How does a small protein grip a surface where greasy side chains lie among charged ones? This site on an MmcB family DNA repair protein from Bacteroidota mixes phenylalanines, tyrosines and a methionine with lysines, an arginine and glutamates. A binder has to cover the nonpolar surface while leaving each charge with water or a partner.

The target sequence is: MFETELDMSLKFEQYLKANFGSTFIKECQGLFGVPDFLFYVKQKKETSVIAFELKLKNWQRAAKQAFRYKMFSNTSYVVLPEATVGNALANIELFQKYNIGLAKFDMNGSFAILFKPKPTLPYSEELNKKVLSSVDFSRKRTRNAGVFFD

The starting design, a helical minibinder of 71 residues, is: QRSREIREAIERLKEEFIEDLEDVREEFREIIEEYGLSGEEVKKLYIALGEMGEFLDDIFNKQVKKKKKRQ

The two are predicted to dock like this:
Amino acid sequence: MFETELDMSLKFEQYLKANFGSTFIKECQGLFGVPDFLFYVKQKKETSVIAFELKLKNWQRAAKQAFRYKMFSNTSYVVLPEATVGNALANIELFQKYNIGLAKFDMNGSFAILFKPKPTLPYSEELNKKVLSSVDFSRKRTRNAGVFFD
Amino acid sequence: QRSREIREAIERLKEEFIEDLEDVREEFREIIEEYGLSGEEVKKLYIALGEMGEFLDDIFNKQVKKKKKRQ
């Protein structure tokens, strides 16, 4: 069990780097809400944006924030600890109805997607352009990102 | 008293959701003005606002239903 959101965030950062790559920004300011992680996936000549919202327990607030991130991201995920994800799972139909991802993440660095949202165009093209224009991950690559989209 | 605490928590969640929706509406107004959005772009934002309102309402109704089940 994570003691703080900071502990969870640090472990998730290590997980992202180890399993997918370093193509992300933590707590990106100046957007529509502040996602804990904003992850960029380059495939061919397109860049997809994934937002992650981490919470220790409160899935309702996490889901609210994840919905906001649809303004600029192609998908968004609520990430909860294994110990607390059960409440969100009991309400999985809300995640499905509103196309918000749900994942669990534990102290051992184990990550599992419980509901995978379909990629969509962000509600705001201008905020998406802002997100895409502000990143420079030269010589950095993503790996295994198909798990989020396929 | 526990019953009072539960009612107050649910009401606080409702108030929070209402404030969030109002904040989003103002943020949409700011985006429209900043980027000079019109026509279809503005329509997309109003659709998003409507969907967010429905989403927050659905979350609130789930909390009310959960409280009734516990009683």

All structures and outcomes here are computed predictions, not measurements. Each step mutates the template, meaning the best binder so far, and mutations always refer to the binder.

Problem: Would you kindly tell me whether D20L/F55V is a gain or a loss for predicted binding?

Solution: Seemingly a large loss. In the binder's first helix, Asp20 forms a salt bridge with target Lys64, and in its second, Phe55 rests against target Ala63, Phe67, Tyr98 and Ile100. Leucine removes the charge and valine the ring. Either could matter, but the variant cannot be placed reliably, so its contacts are unknown. The starting design remains the template.

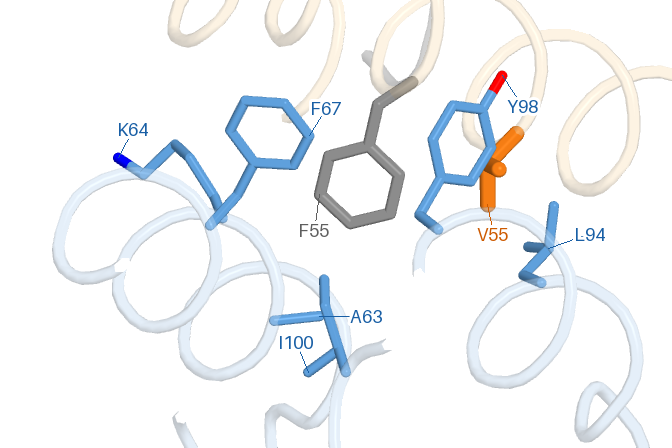
F55V laid onto the earlier pose near target Phe67 and Tyr98, with the old side chain gray, the new one orange and target residues blue. Throughout, dashed lines are the polar contacts of just the one model drawn; the text counts only contacts that most of the models share.

Problem: Is modelled binding worse or better with E51Q/F55A?

Solution: Far worse. The binder's Glu51 hydrogen-bonds to target Tyr123, which glutamine could in principle still do, whereas alanine cannot cover the surface under the Phe55 ring. Lost packing is a plausible cause, though no trustworthy pose emerges to confirm it. Neither mutation is kept.

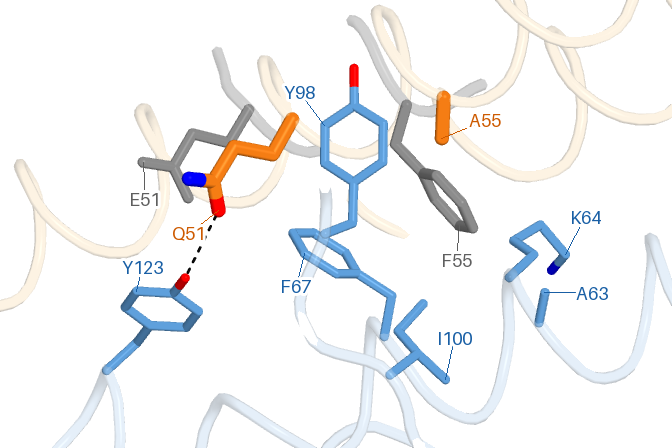
F55A and E51Q with target Phe67, Tyr98 and Tyr123.

Problem: Is predicted binding preserved, improved or reduced following I31M/M52N?

Solution: Sharply reduced. The binder's Ile31 lies against target Phe32 and Leu127, and its Met52 against target Phe67 and Arg68. A more flexible chain at 31 and a short polar amide at 52 may disrupt packing from both helices, although the new arrangement is uncertain. The template stands.

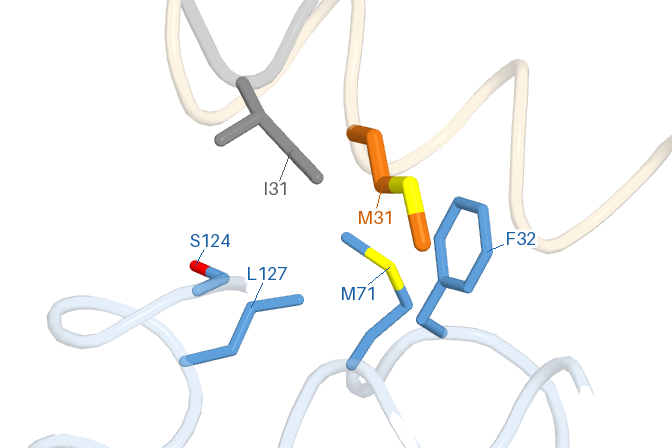
I31M laid onto the earlier pose, beside target Phe32, Met71 and Leu127.

Problem: Is V24A/E51D/F55A expected to keep, gain or lose binding?

Solution: Likely to lose a great deal. The mutations shorten side chains that meet target Phe32, Tyr123 and the patch around Phe67, respectively, and the variant finds no dependable position. F55A recurs in a heavy loss, which makes it a suspect without isolating it. The set is discarded.

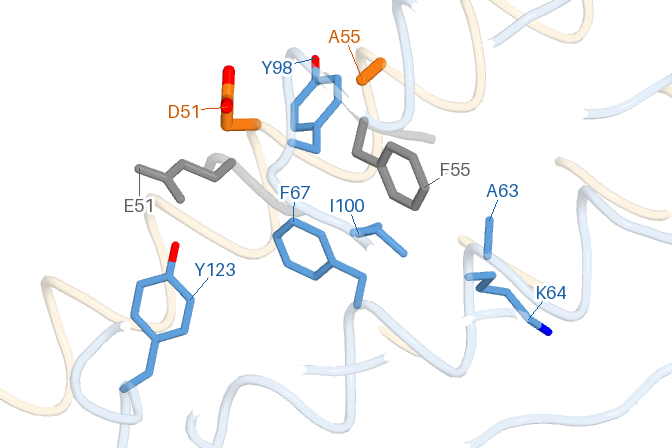
F55A and E51D laid onto the earlier pose, near target Phe67, Tyr98 and Tyr123.

Problem: In your view, is L45I/E51Y a gain or a loss for predicted binding?

Solution: Seemingly neither; a wash. Binder position 45 only grazes the target with either side chain, and Tyr51 trades the hydrogen bond to target Tyr123 for packing against it. Elsewhere the second helix gains contacts while the first loses some, which may even out. The template is unchanged.

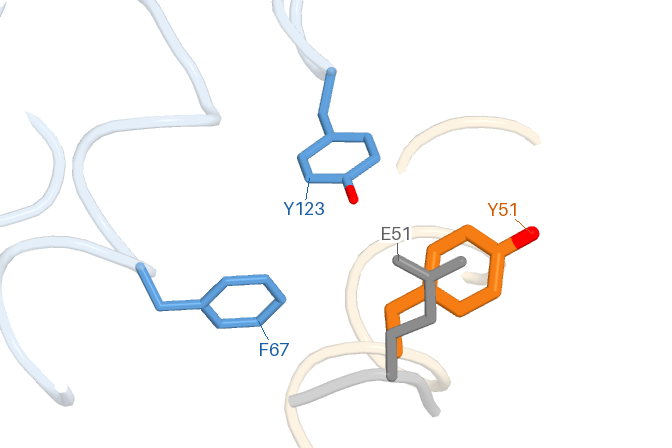
E51Y beside target Phe67 and Tyr123.

Problem: Is computed binding worse or better with D20K/I31F?

Solution: Much worse. Lysine puts a positive charge where the binder's Asp20 pairs with target Lys64, and phenylalanine adds bulk where its Ile31 meets target Phe32 and Leu127. Repulsion and crowding are reasonable guesses, with no reliable structure to check them against. Both mutations are dropped.

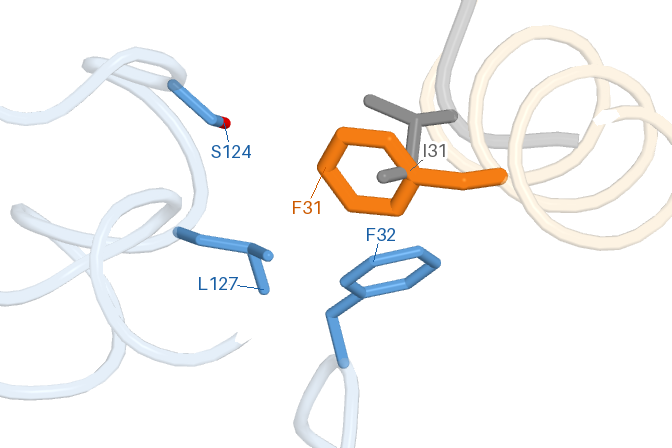
I31F with target Phe32, Ser124 and Leu127.

Problem: Following L45V/E51D, is modelled binding preserved, improved or reduced?

Solution: Improved. In the binder's second helix, Leu45 only brushes target Tyr123 and Ser124, whereas Val45 settles against target Met71. The binder's Asp51 keeps the hydrogen bond to target Tyr123 and also packs against that ring and target Phe67. Shorter side chains may let this helix sit more snugly, even though the binder's Glu16 loses its salt bridges. This variant becomes the template.

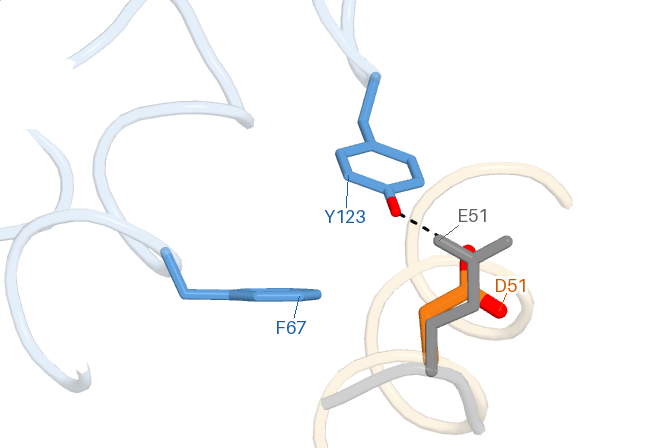
E51D beside target Phe67 and Tyr123.

Problem: May I ask whether E41D/K44R/L56Y is expected to keep, gain or lose binding?

Solution: Likely to keep it. The binder's Asp41 retains the hydrogen bond to target Ser124, its Arg44 adds one to the backbone of target Tyr123, and its Tyr56 leans on target Lys64 as leucine does. The new residues appear to do much the same jobs as the old, and the template stays.

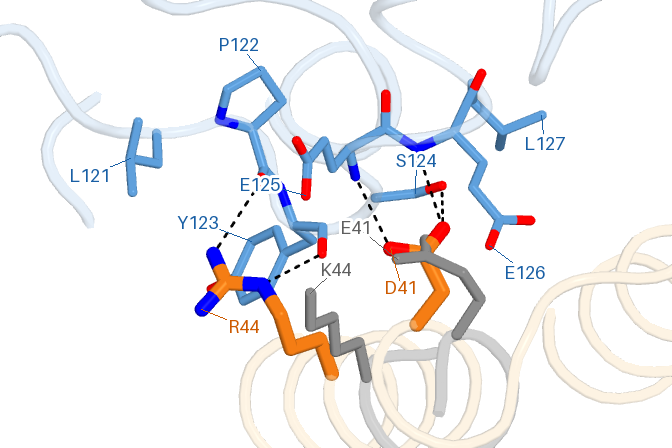
E41D and K44R along the target stretch from Leu121 to Leu127.

Problem: Would you call E41Q/F55V a gain or a loss for predicted binding?

Solution: Seemingly a heavy loss. The binder's Glu41 hydrogen-bonds to target Ser124 and the backbone of target Glu125. A neutral amide may serve less well there, while valine shrinks the contact at 55. With no credible pose, the blame cannot be divided, and neither mutation is retained.

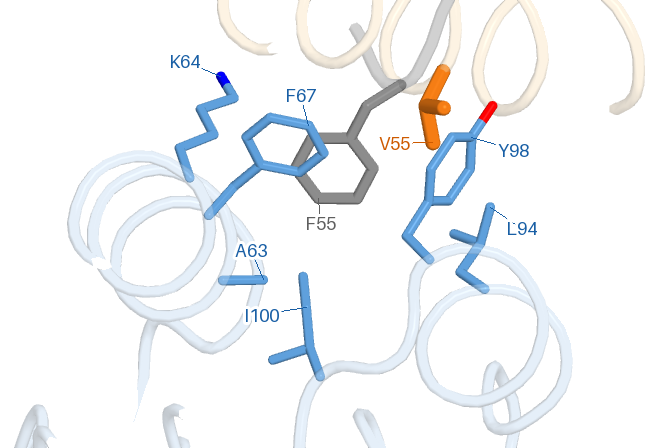
F55V laid onto the earlier pose, near target Phe67, Tyr98 and Ile100.

Problem: With K44Q/M52L, is predicted binding worse or better?

Solution: Worse. The binder's Lys44 lies along target Tyr123, which Gln44 hardly reaches. Its Leu52 still meets target Phe67 but lacks methionine's contact with target Lys64, and its Val45 comes away from target Met71. Reduced reach may explain the decline, so the template holds.

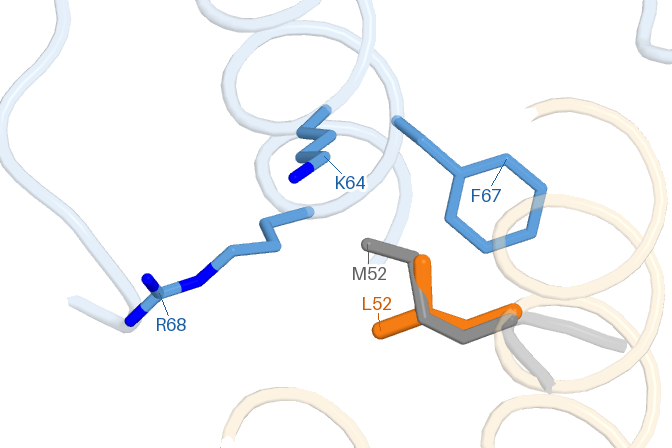
M52L with target Lys64, Phe67 and Arg68.

Problem: Is computed binding preserved, improved or reduced following V24A/Y35N?

Solution: Improved. Position 24 in the binder's first helix only skims target Arg68, before and after. Its Asn35 gives up tyrosine's hydrogen bond to the backbone of target Gly30, but forms one with target Lys130 and stays against target Leu127. The binder's Glu16 also regains a salt bridge to target Lys64. These polar pairings may account for the gain, and both mutations enter the template.

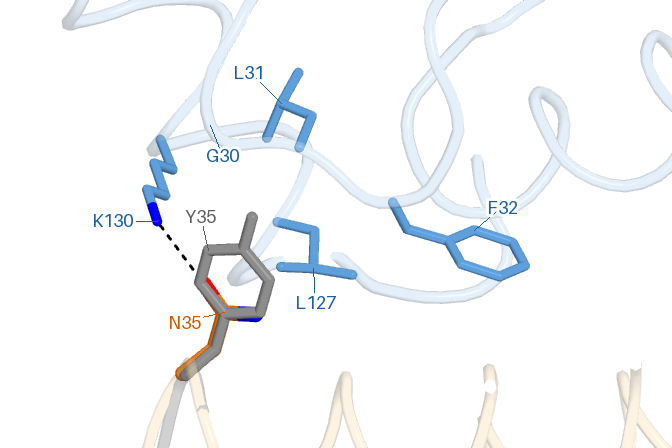
Y35N with target Gly30, Leu127 and Lys130.

Problem: Should we expect D20Y/L56F to keep, gain or lose binding?

Solution: Likely to lose binding. Both new rings touch target Lys64, but that lysine loses its salt bridges to binder positions 16 and 20, along with packing from the binder's Met52 and Phe55. Aromatic contact seems a poor substitute for charge pairing here. The pair is set aside.

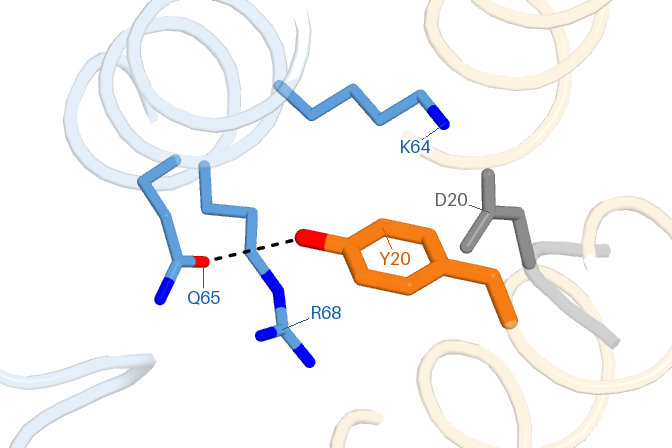
D20Y near target Lys64, Gln65 and Arg68.

Problem: Is L37I/E41K/A48S a gain or a loss for modelled binding, in your view?

Solution: Seemingly a loss. The binder's Lys41 replaces a like-charge approach with a salt bridge to target Glu126, yet forfeits hydrogen bonds to target Ser124 and the adjoining backbone. In the binder's loop, Ile37 loses touch with target Leu127, while Ser48 in its second helix still meets target Tyr123. The hydrogen bonds may be worth more than the charge match, though nothing isolates them. The template is retained.

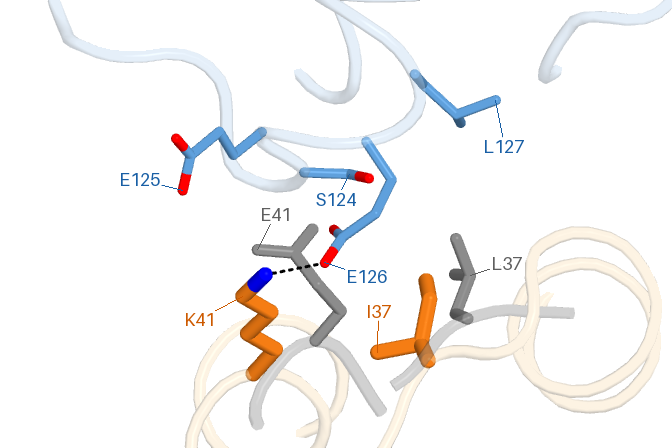
E41K and L37I beside target Ser124, Glu125, Glu126 and Leu127.

Problem: Is predicted binding worse or better with F28A/A48G/K66E?

Solution: Better. The binder's Ala28 surrenders most of phenylalanine's contact with target Phe32 and Met71, its Gly48 scarcely reaches target Tyr123, and position 66 has no lasting contact either way. These local changes do not explain the gain. Removing bulk may let neighbors settle, since the binder's Glu27 now hydrogen-bonds to the backbone of target Gly33, its Ile47 meets target Tyr123 and its Met52 meets target Phe32. All three mutations are carried forward.

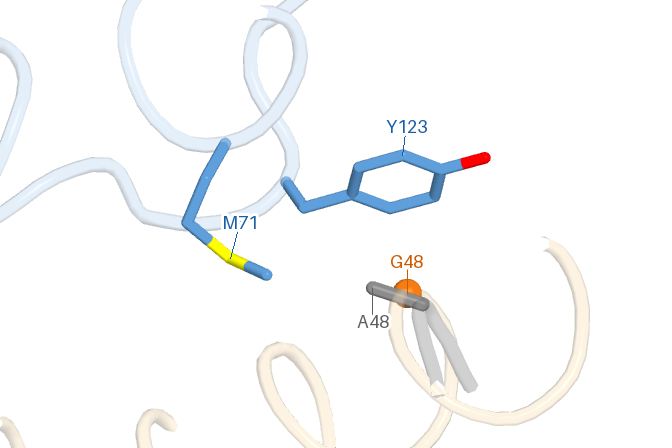
A48G with target Met71 and Tyr123.

Problem: Is modelled binding preserved, improved or reduced following F55H/L56M/K62E?

Solution: Greatly reduced, and the binder changes position. Its His55 touches target Leu94 and Tyr98, leaving the rest of the phenylalanine's patch, and its Met56 moves from target Lys64 to Trp59, Gln60 and Leu94. Reversing the charge at 62 removes the salt bridge to target Glu93. A more polar ring and charge repulsion could both contribute. The template stays.

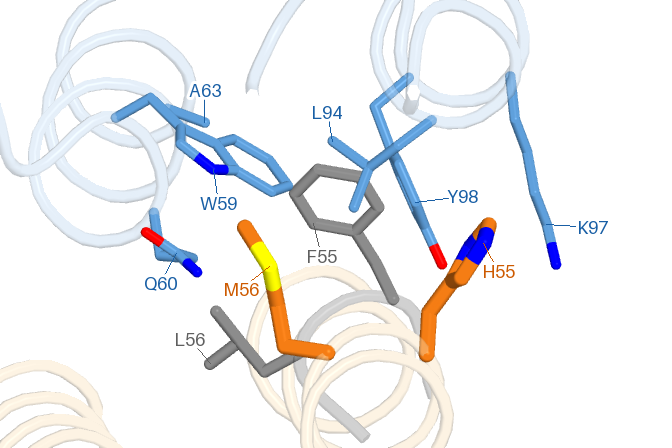
F55H and L56M near target Trp59, Leu94 and Tyr98, with the old binder laid onto the new pose.

Problem: Could you tell me whether K44Q/F55V is expected to keep, gain or lose binding?

Solution: Likely to keep it. In this template Lys44 is already marginal at target Tyr123, as is its replacement. The binder's Val55 covers less than phenylalanine but holds target Phe67 and Tyr98, and its Glu16 and Asp20 gain salt bridges to target Arg61, perhaps compensating. The ring is thus dispensable in some settings, though this variant is not adopted.

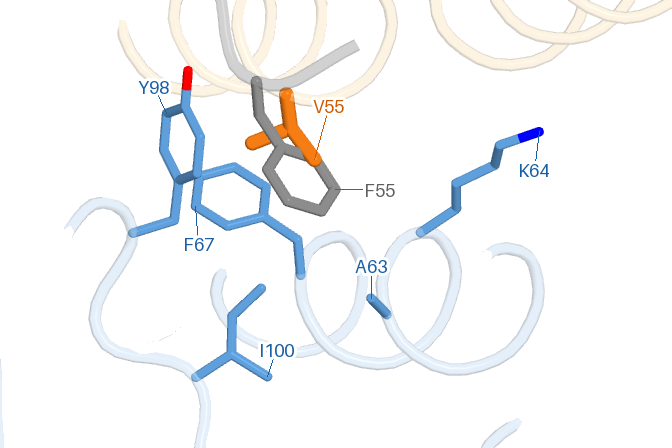
F55V with target Ala63, Lys64, Phe67, Tyr98 and Ile100.

Problem: Would you judge I47K/F55V a gain or a loss for predicted binding?

Solution: Seemingly a large loss. The binder's Ile47 rests on target Tyr123, whereas Lys47 finds no stable partner. The binder shifts, taking its Val55 over to target Tyr123 and breaking its Asp51 hydrogen bond. Since F55V is tolerated alongside K44Q, nonpolar contact at 47 probably matters, at least when 55 is small. The template is unchanged.

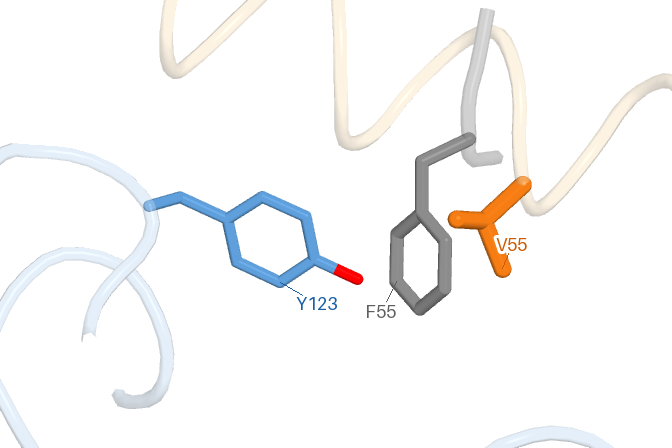
F55V near target Tyr123, with the old binder laid onto the new pose.

The best design overall carries V24A/F28A/Y35N/L45V/A48G/E51D/K66E. It is predicted to bind far better than the start, with a confidently modelled interface.

Its sequence is: QRSREIREAIERLKEEFIEDLEDAREEAREIIEENGLSGEEVKKVYIGLGDMGEFLDDIFNKQVKEKKKRQ

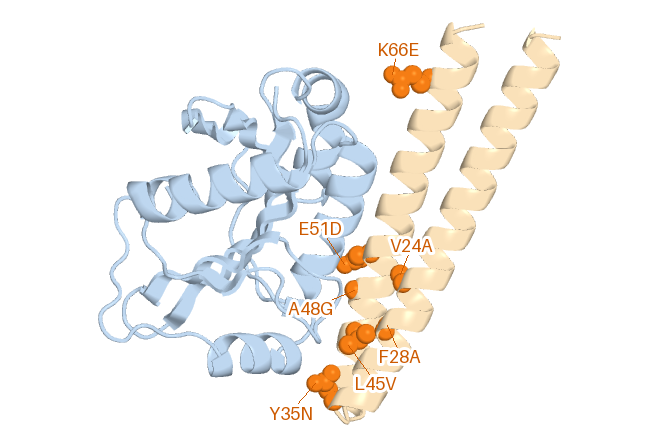
The final complex, with the target pale blue, the binder pale orange and side chains that differ from the start as orange spheres.

What does this target want from a binder? The predictions favor a nonpolar center, with the binder's Phe55 on target Phe67, Tyr98 and Ile100, its Met52 and Ile31 on target Phe32, its Val45 on target Met71 and its Ile47 on target Tyr123. They also favor small residues at binder positions 24, 28 and 48 and asparagine at 35, although each arrives with other mutations.

Around that center, the favored design pairs binder acids at 16, 20, 27 and 58 with target Lys64, Arg68 and Lys97, and its Lys62 with target Glu93. Acids at binder positions 41 and 51 supply hydrogen bonds to target Ser124 and Tyr123.

The predictions disfavor combinations that remove the acid at 20 or 41, replace the binder's Ile31 or Met52, put a charge at 47 or reverse the one at 62. Replacing its Phe55 usually, though not always, accompanies a large predicted loss, so that ring is best kept.